Mutating a Minibinder Against a Phage Shock Protein A Family Member

The starting design is a 74-residue helical minibinder that lays its first and third helices against a helical surface of its target, a phage shock protein A (PspA) family protein from Streptomycetaceae. Nothing here was measured in a laboratory: structures and outcomes alike are computed predictions.

Target: MSKQTVLGRVAQLAKVNVDALLDQAEDPQKMIDRLIREYQETVAAGEDAVTSTVRYLRLMQQDHAEDVGAAAEWGSLARAASRKADEMRLADRGGDGDRFDRLARLALGRQFQCEKEAKIAEPSIVAQTDLVTTLRSGLDTVKHKLDHLQSARDELVTRSRSARPHNPPADALKDIDVLDPAAELSLFEDKLRREEAKVAGTHTPEASSLDHLFESPDPRADTAEVEARLGRLKAGTA

Starting design: EMSEEEIAEELKKLANKLIRRLARRANGGDDDDDDEDVEEEAARLLSSPALSEADKAFLRRAMENYEEMSDDDD

Predicted complex (target, then binder):
């Protein structure tokens, strides 16, 4: 069975004109019951998807905030270590000066790494935020259409009871059973599958392109940035 | 102005925070690591496929400096 993403299914059912489907159905009672089941299943899957997607967004935001905070903390340690190294050299303790400058370089390297990670995460957080917004909006629309279908079913049941004491056309009921509403819904599902293929290409993150930024970093490029930062600390320029 | 002891303590604090954070990334958010020291947790993280090579390289360098600062009495 071909798999749809939950986002794709929510988006498709949110766009369905349920009144048009009911007007065209040979057996509106069977069509309503099938649509209600389809919408109920999609609401359940959509609620789970919203929960998972929001949780992942919060983890991404927490990770980003930790990177930003860590960059500040390692920067502060680098400044303190660099000043201590300068003090040691002025006191003719160059060996201790070298030790604290190694610590300053370590801290500046970590600061730079945290800054890079925070910056790379920002477009992913924006994309995940947009996904949450889209999923919630589509799910809200699906829920409203489900409420409408349930009201329409209740109305049909009421009319059926009111008309039941009279002469129902027996042959008309048999003709309704000949046409299969599932065939109409299967055609609709094929259209949804085609729309899903378009959407899936838009919402897939390009993790491999981001991984290329880290896979083969030039260690000498990172070292040059650390040395530039250390030089600015020694000059007193922040 | 920080003393040598204050710098060493800040390094220990930041290294611990880093190691706990990397452990959370490797374990999917589980941070229940009772009674493990910094060196044991760092060694486990160096073998983890969940960490980038940049994180592993930094962790190796941090462990070297952590050991140097830990031996400083005076």
């Amino acid at each position: 069975m071909s798999k749809q993403t939950v986002l794709g299914r929510v988006a498709q059912l949110a766009k369905v004109n349920v009144d048009a489907l009911l007007d065209q159905a040979e057996d509106p009672q069977k069509m309503i019951d099938r649509l209600i089941r389809e919408y109920q299943e999609t609401v359940a899957a959509g609620e789970d998807a919203v929960t998972s997607t929001v949780r992942y967004l919060r983890l991404m935001q927490q990770d980003h905030a930790e990177d930003v905070g860590a960059a500040a903390e390692w920067g502060s340690l680098a400044r303190a270590a660099s000043r201590k190294a300068d003090e040691m050299r002025l006191a003719d303790r160059g060996g201790d000066g070298d030790r604290f400058d190694r610590l300053a370089r370590l801290a500046l390297g970590r600061q730079f790494q945290c800054e890079k990670e925070a910056k790379i995460a920002e477009p992913s957080i924006v994309a995940q935020t947009d996904l949450v917004t889209t999923l919630r909006s589509g799910l809200d629309t699906v829920k409203h259409k489900l409420d409408h279908l349930q009201s329409a079913r209740d109305e049909l049941v009421t009319r059926s009871r009111s008309a039941r004491p009279h002469n129902p056309p027996a042959d008309a009921l048999k003709d309704i059973d000949v046409l299969d509403p599932a065939a109409e819904l299967s055609l609709f599902e094929d259209k949804l599958r085609r729309e899903e293929a378009k959407v899936a290409g838009t919402h897939t993150p390009e993790a491999s392109s981001l991984d290329h930024l880290f896979e083969s970093p030039d260690p000498r490029a990172d070292t040059a940035e650390v040395e530039a930062r250390l030089g600015r600390l020694k000059a007193g320029t922040a | 102005e920080m003393s040598e002891e204050e710098i060493a303590e800040e390094l220990k604090k930041l290294a611990n925070k880093l190691i706990r954070r990397l452990a959370r990334r490797a374990n999917g958010g589980d941070d229940d690591d009772d009674d493990e020291d910094v060196e044991e947790e760092a060694a486990r993280l160096l073998s983890s496929p969940a960490l980038s090579e940049a994180d592993k390289a930094f962790l190796r360098r941090a462990m070297e400096n952590y050991e140097e600062m830990s031996d400083d009495d005076d």

On the binder's first helix, I7, L11 and L14 cover a nonpolar stretch of the target that includes W74, L77, A80, F100 and L103. Farther along, binder K17, R21, R24 and R25 pair with the target's acidic D63, E66, D67, E73 and E117. The third helix rests F58 on target L106 and R110, and pairs E68 with target R102.

Trial 1 makes the mutation L14->V in the binder, where leucine packs against target E73, W74 and L77. The variant's predicted affinity sinks far below that of the starting design, and no reliable bound arrangement emerges. Valine is shorter and branches closer to the backbone, so in this design it may leave the patch poorly covered.

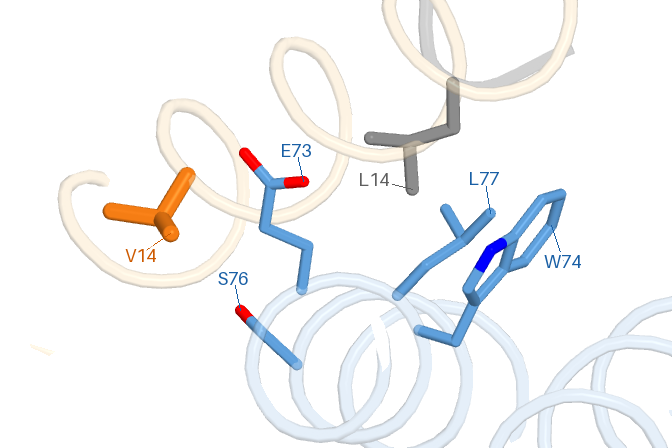
L14->V laid onto the earlier pose near target E73, W74 and L77, with the old side chain gray, the new one orange and target residues blue. These views use one predicted model apiece and draw its polar contacts as dashes; the text follows the consensus of the predictions, so the two can differ.

Trial 2 makes M69->F on the third helix, replacing a methionine that touches target F100. Following this mutation, the target is predicted to be bound about as well as before. The ring reaches target R99 and L103 as well as F100, but the wider contact brings no evident gain, and methionine stays.

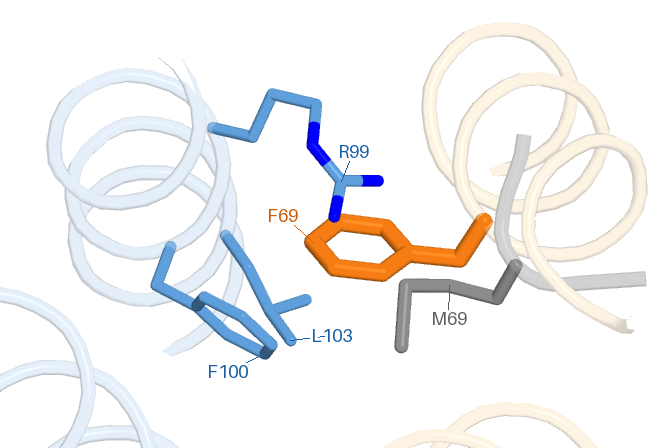
M69->F with target R99, F100 and L103.

Trial 3 makes A54->V, at a third-helix position with no lasting contact with the target. The prediction, in short, is no real change in binding. Valine finds no steady partner either, which probably explains the indifference, and it is not kept.

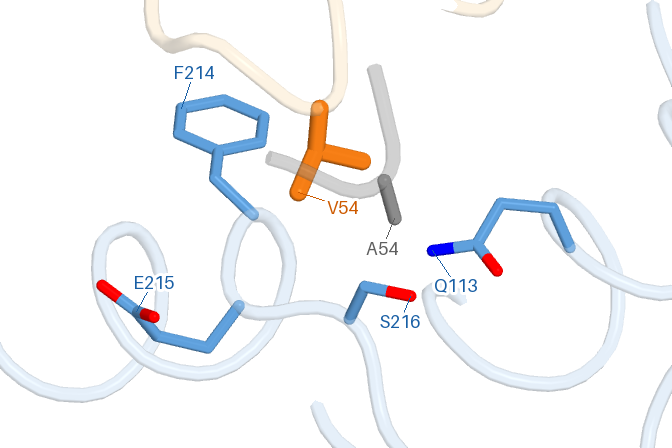
A54->V with target Q113, F214, E215 and S216.

Trial 4 makes D72->A in the binder's tail, where aspartate forms a salt bridge with target R99. Computed binding strength seems level with the best design so far. Alanine only grazes R99, suggesting that the bridge is worth little, as is common for charge pairs on flexible ends. The mutation is set aside.

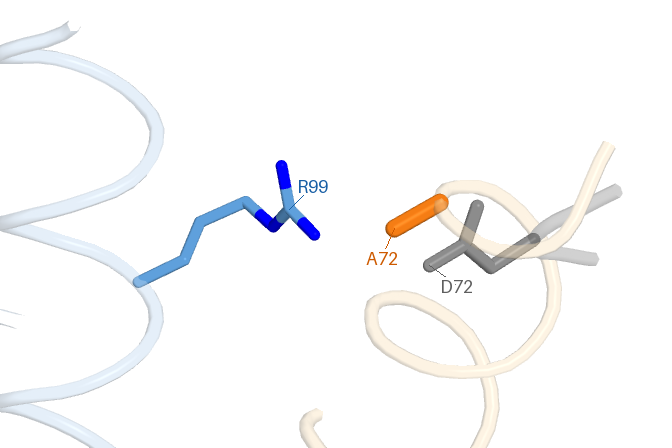
D72->A with target R99.

Trial 5 combines E10->Q and L14->F on the first helix. Both original residues touch target L77, and L14 also meets E73 and W74. The variant is predicted to be a far worse binder, with no dependable placement on the target. A rigid ring may crowd the space at position 14, although its effect cannot be separated from the loss of charge at position 10.

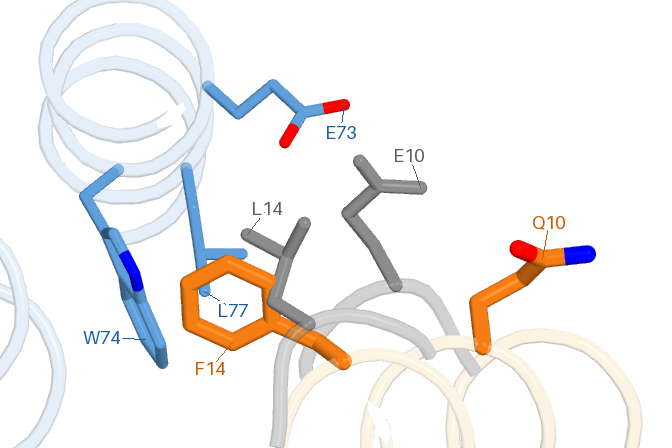
E10->Q and L14->F laid onto the earlier pose near target E73, W74 and L77.

Trial 6 makes E1->K, reversing the charge of a terminal residue that lies near the similarly charged target E87. Predicted affinity stays about level with the best design so far. Lysine makes no persistent contact, so the original repulsion was probably mild. Glutamate stays.

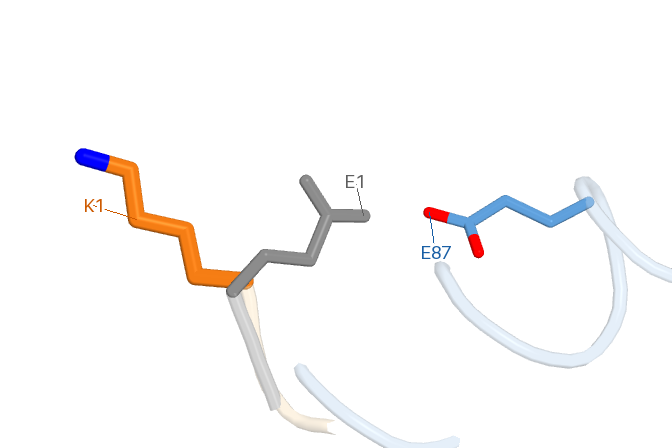
E1->K with target E87.

Trial 7 combines S3->N and F58->Y. The loop serine only brushes target K84, while the phenylalanine packs against target L106 and R110. Following these mutations, the target is predicted to be bound far more weakly. N3 still just brushes K84, while Y58 hydrogen-bonds to R110 and touches F214 instead of L106. The binder shifts, gaining a salt bridge from its R24 to target D63 and losing the backbone hydrogen bond from its M2 to target K84. The added hydroxyl may favor a poorer seating, though neither mutation is tested alone.

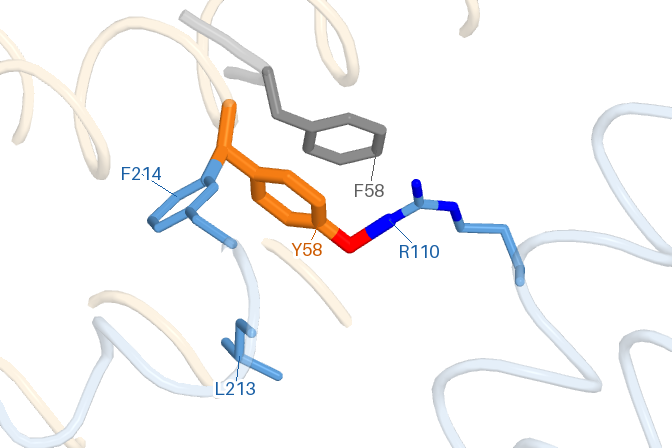
F58->Y near target R110, L213 and F214, with the old binder laid onto the new pose.

Trial 8 pairs L11->I with F58->Y. L11 sits against target W74, L77 and L103, and F58 against L106 and R110. In brief, much weaker binding is expected, and the model finds no convincing complex. Tyrosine is common to this loss and the last, which casts suspicion on it, but isoleucine's different branching could also disturb the packing.

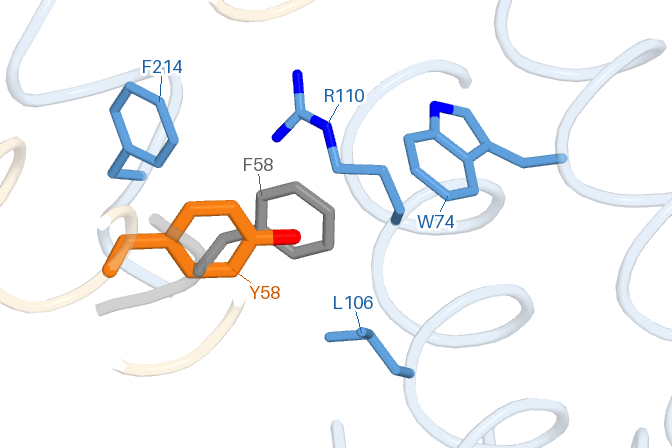
F58->Y with target W74, L106, R110 and F214.

Trial 9 combines E4->D and L14->I. E4 bridges to target R93 and touches F100, with the acidic D96 nearby, while L14 covers E73, W74 and L77. Modelled binding strength is far lower than for the best design so far, and the binder has no settled position. Aspartate may be too short to reach R93, or isoleucine may fit these surroundings poorly; the trial cannot tell which.

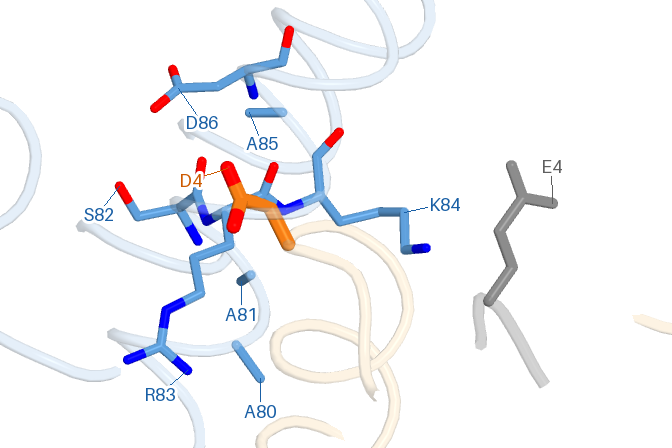
E4->D laid onto the earlier pose near target A80, A81, R83 and K84.

Trial 10 makes D72->T, replacing the tail aspartate that pairs with target R99. This is predicted to be a neutral change. Threonine holds no steady contact, supporting the inference from alanine that this salt bridge is dispensable. The starting design remains the best so far.

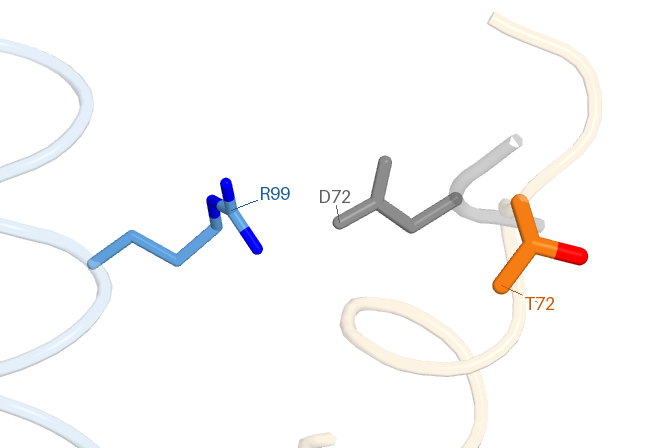
D72->T with target R99.

Trial 11 makes L11->E, at the leucine that packs against target W74, L77 and L103. Predicted affinity falls far below the best design so far, and no credible docking remains. The likely reason is the cost of taking a charged group out of water and placing it among nonpolar side chains. Leucine is retained.

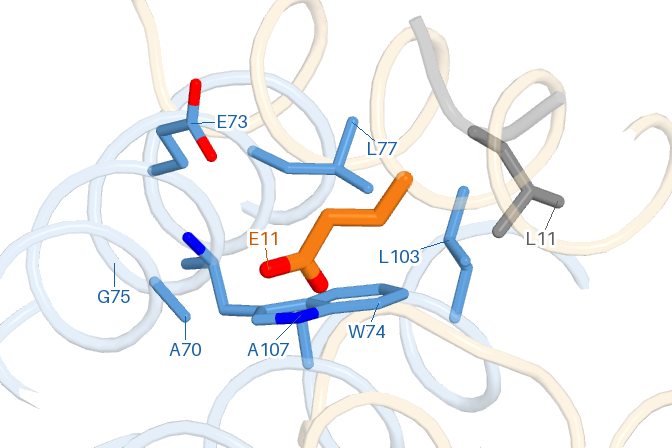
L11->E laid onto the earlier pose near target W74, L77, L103 and A107.

Trial 12 combines I7->V and L18->E on the first helix. I7 packs against target A80, K84 and F100, while L18 makes only glancing contact with target R110. Following these mutations, the target is predicted to be bound better, and both are carried forward. V7 rests on A81 and F100. E18 packs against W74, hydrogen-bonds to it and forms a salt bridge with R110. Elsewhere, binder D55 gains a hydrogen bond to target Q113, while the bridges from binder R21 to target E66 and binder D72 to target R99 disappear. Glutamate seems well suited to a site offering both an indole NH and a positive charge, but the credit belongs to the pair of mutations.

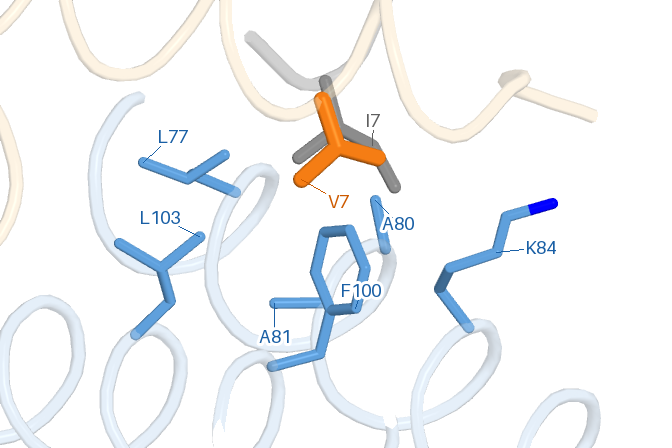
I7->V with target A80, A81, K84 and F100.

Trial 13 makes M63->K in this new best design, at a third-helix position with no regular target contact. The short version is that binding is expected to stay about the same. Lysine also stays clear of the target. Binder N65 gains a hydrogen bond to the backbone of target L103 while binder D55 loses its bond to Q113, with no evident net effect. The mutation is not kept.

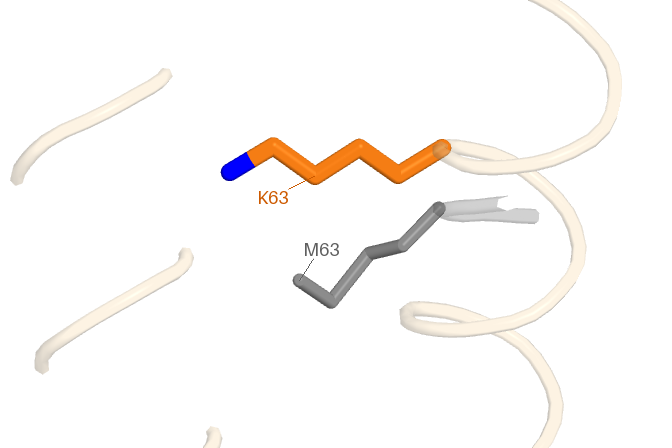
M63->K, with no target residue close enough to be drawn.

Trial 14 combines E4->L and A54->S. E4 now lies against target K84, M88 and F100 and bridges to R93, still near D96, while A54 just grazes target Q113. Computed binding strength is far lower than for the best design so far. L4 keeps only the F100 contact, and S54 packs against Q113 as binder D55 loses its hydrogen bond there. Losing the R93 bridge is a plausible cause, though the serine may contribute. Both mutations are dropped.

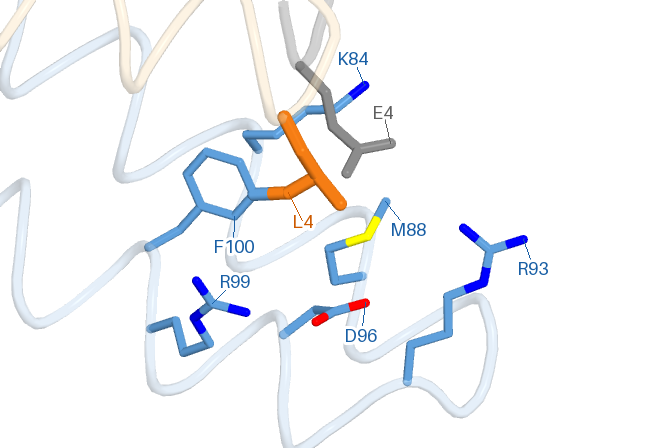
E4->L with target K84, M88, R93, D96 and F100.

Trial 15 makes E10->F, replacing a glutamate that leans on target L77. The variant is predicted to be neither a better nor a worse binder. Phenylalanine touches target S76 as well as L77, so the position seems to have room for a ring without rewarding it. Glutamate stays.

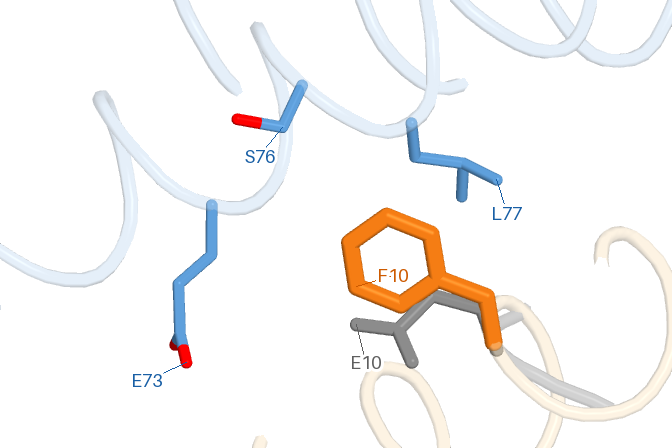
E10->F with target E73, S76 and L77.

Trial 16 combines A15->P and E18->R. A15 lightly touches target W74, and E18 engages both W74 and R110. Predicted affinity drops far below the best design so far, with no trustworthy bound structure. Either mutation could be responsible: proline tends to break a helix, and arginine would place a positive charge beside target R110.

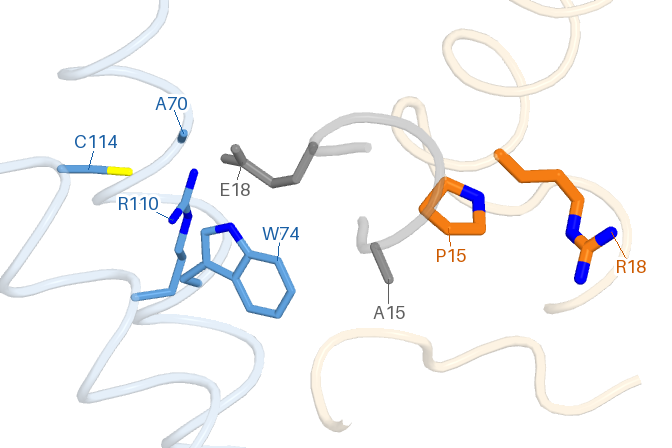
A15->P and E18->R laid onto the earlier pose near target A70, W74, R110 and C114.

Trial 17 makes L14->V in the design carrying V7 and E18, where leucine still touches target E73, W74 and L77. Following this mutation, the target is predicted to be bound better, and valine is carried forward. V14 keeps W74 and L77 but no longer touches E73. Binder L11 loses contact with W74, and binder R25 comes near the like-charged target R110. These contacts do not explain the gain. The same mutation was very damaging in trial 1, so its effect depends on the residues at 7 and 18; perhaps E18's hold on W74 lets the helix settle around a smaller side chain.

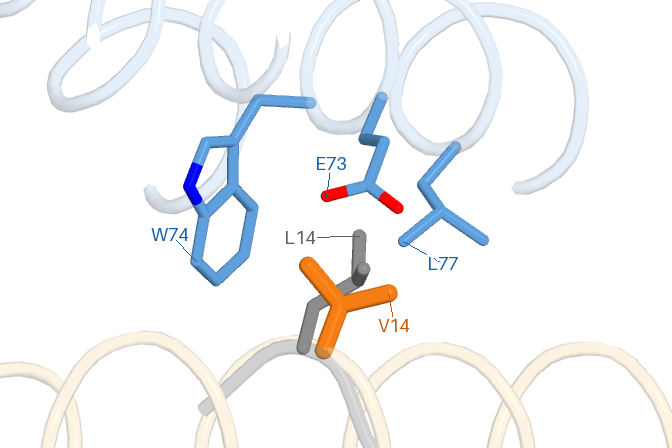
L14->V with target E73, W74 and L77.

Trial 18 combines M69->F and D72->A. In the best design so far, M69 touches target L103 and D72 has no stable partner. The prediction comes down to weaker binding, and neither mutation is kept. F69 still touches L103, A72 remains free, and binder E4 gains contact with target M88, none of which accounts for the decline. Each mutation was neutral alone in the starting design, so either their combination or the changed background matters.

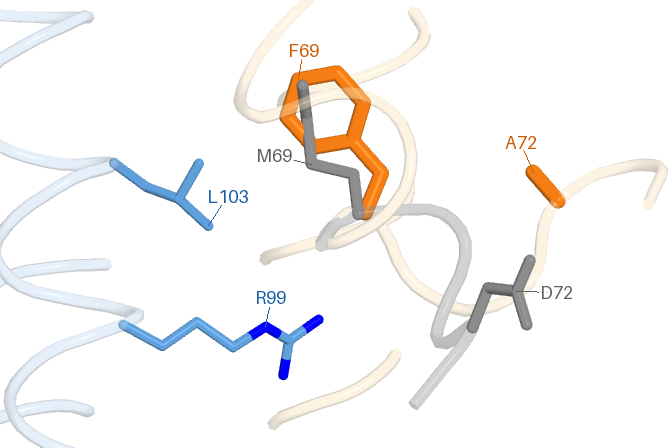
M69->F and D72->A with target R99 and L103.

The best design overall is that of trial 17, carrying I7->V, L14->V and L18->E. Its interface is modelled with confidence, and it is predicted to bind far better than the starting design.

Final design: EMSEEEVAEELKKVANKEIRRLARRANGGDDDDDDEDVEEEAARLLSSPALSEADKAFLRRAMENYEEMSDDDD

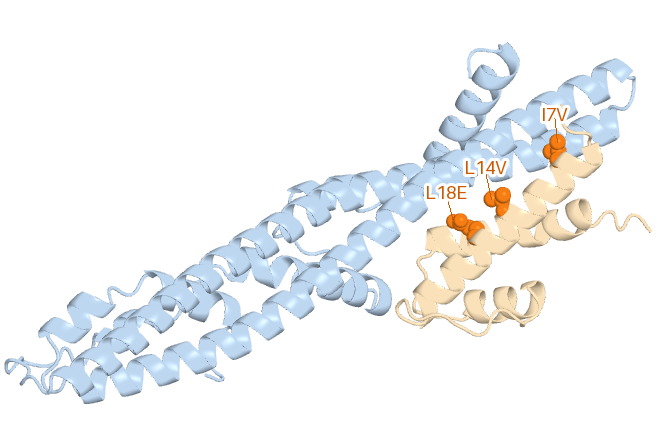
The whole final complex, with the target pale blue, the binder pale orange and the side chains that differ from the start as orange spheres.

The predictions favor a binder that covers target W74, L77, A80, F100 and L103 with aliphatic side chains: valine at 7, leucine at 11 and valine at 14, the last only once V7 and E18 are present. They favor glutamate at binder 18, facing target W74 and R110, glutamate at 4 to reach target R93, and phenylalanine at 58 against target W74, L106 and R110, although the evidence for these comes from paired mutations. Binder K17, R21, R24 and R25 complement the target's acidic patch in the models but were never varied.

The clearest thing to avoid is an acidic residue at 11. Tyrosine at 58, proline at 15, arginine at 18, aspartate or leucine at 4, and phenylalanine or isoleucine at 14 are also suspect, each appearing only in pairs with much weaker predicted binding. Single mutations at binder positions 1, 10, 54, 63, 69 and 72 make little predicted difference, but even neutral changes need checking again when they are combined or moved into a new design.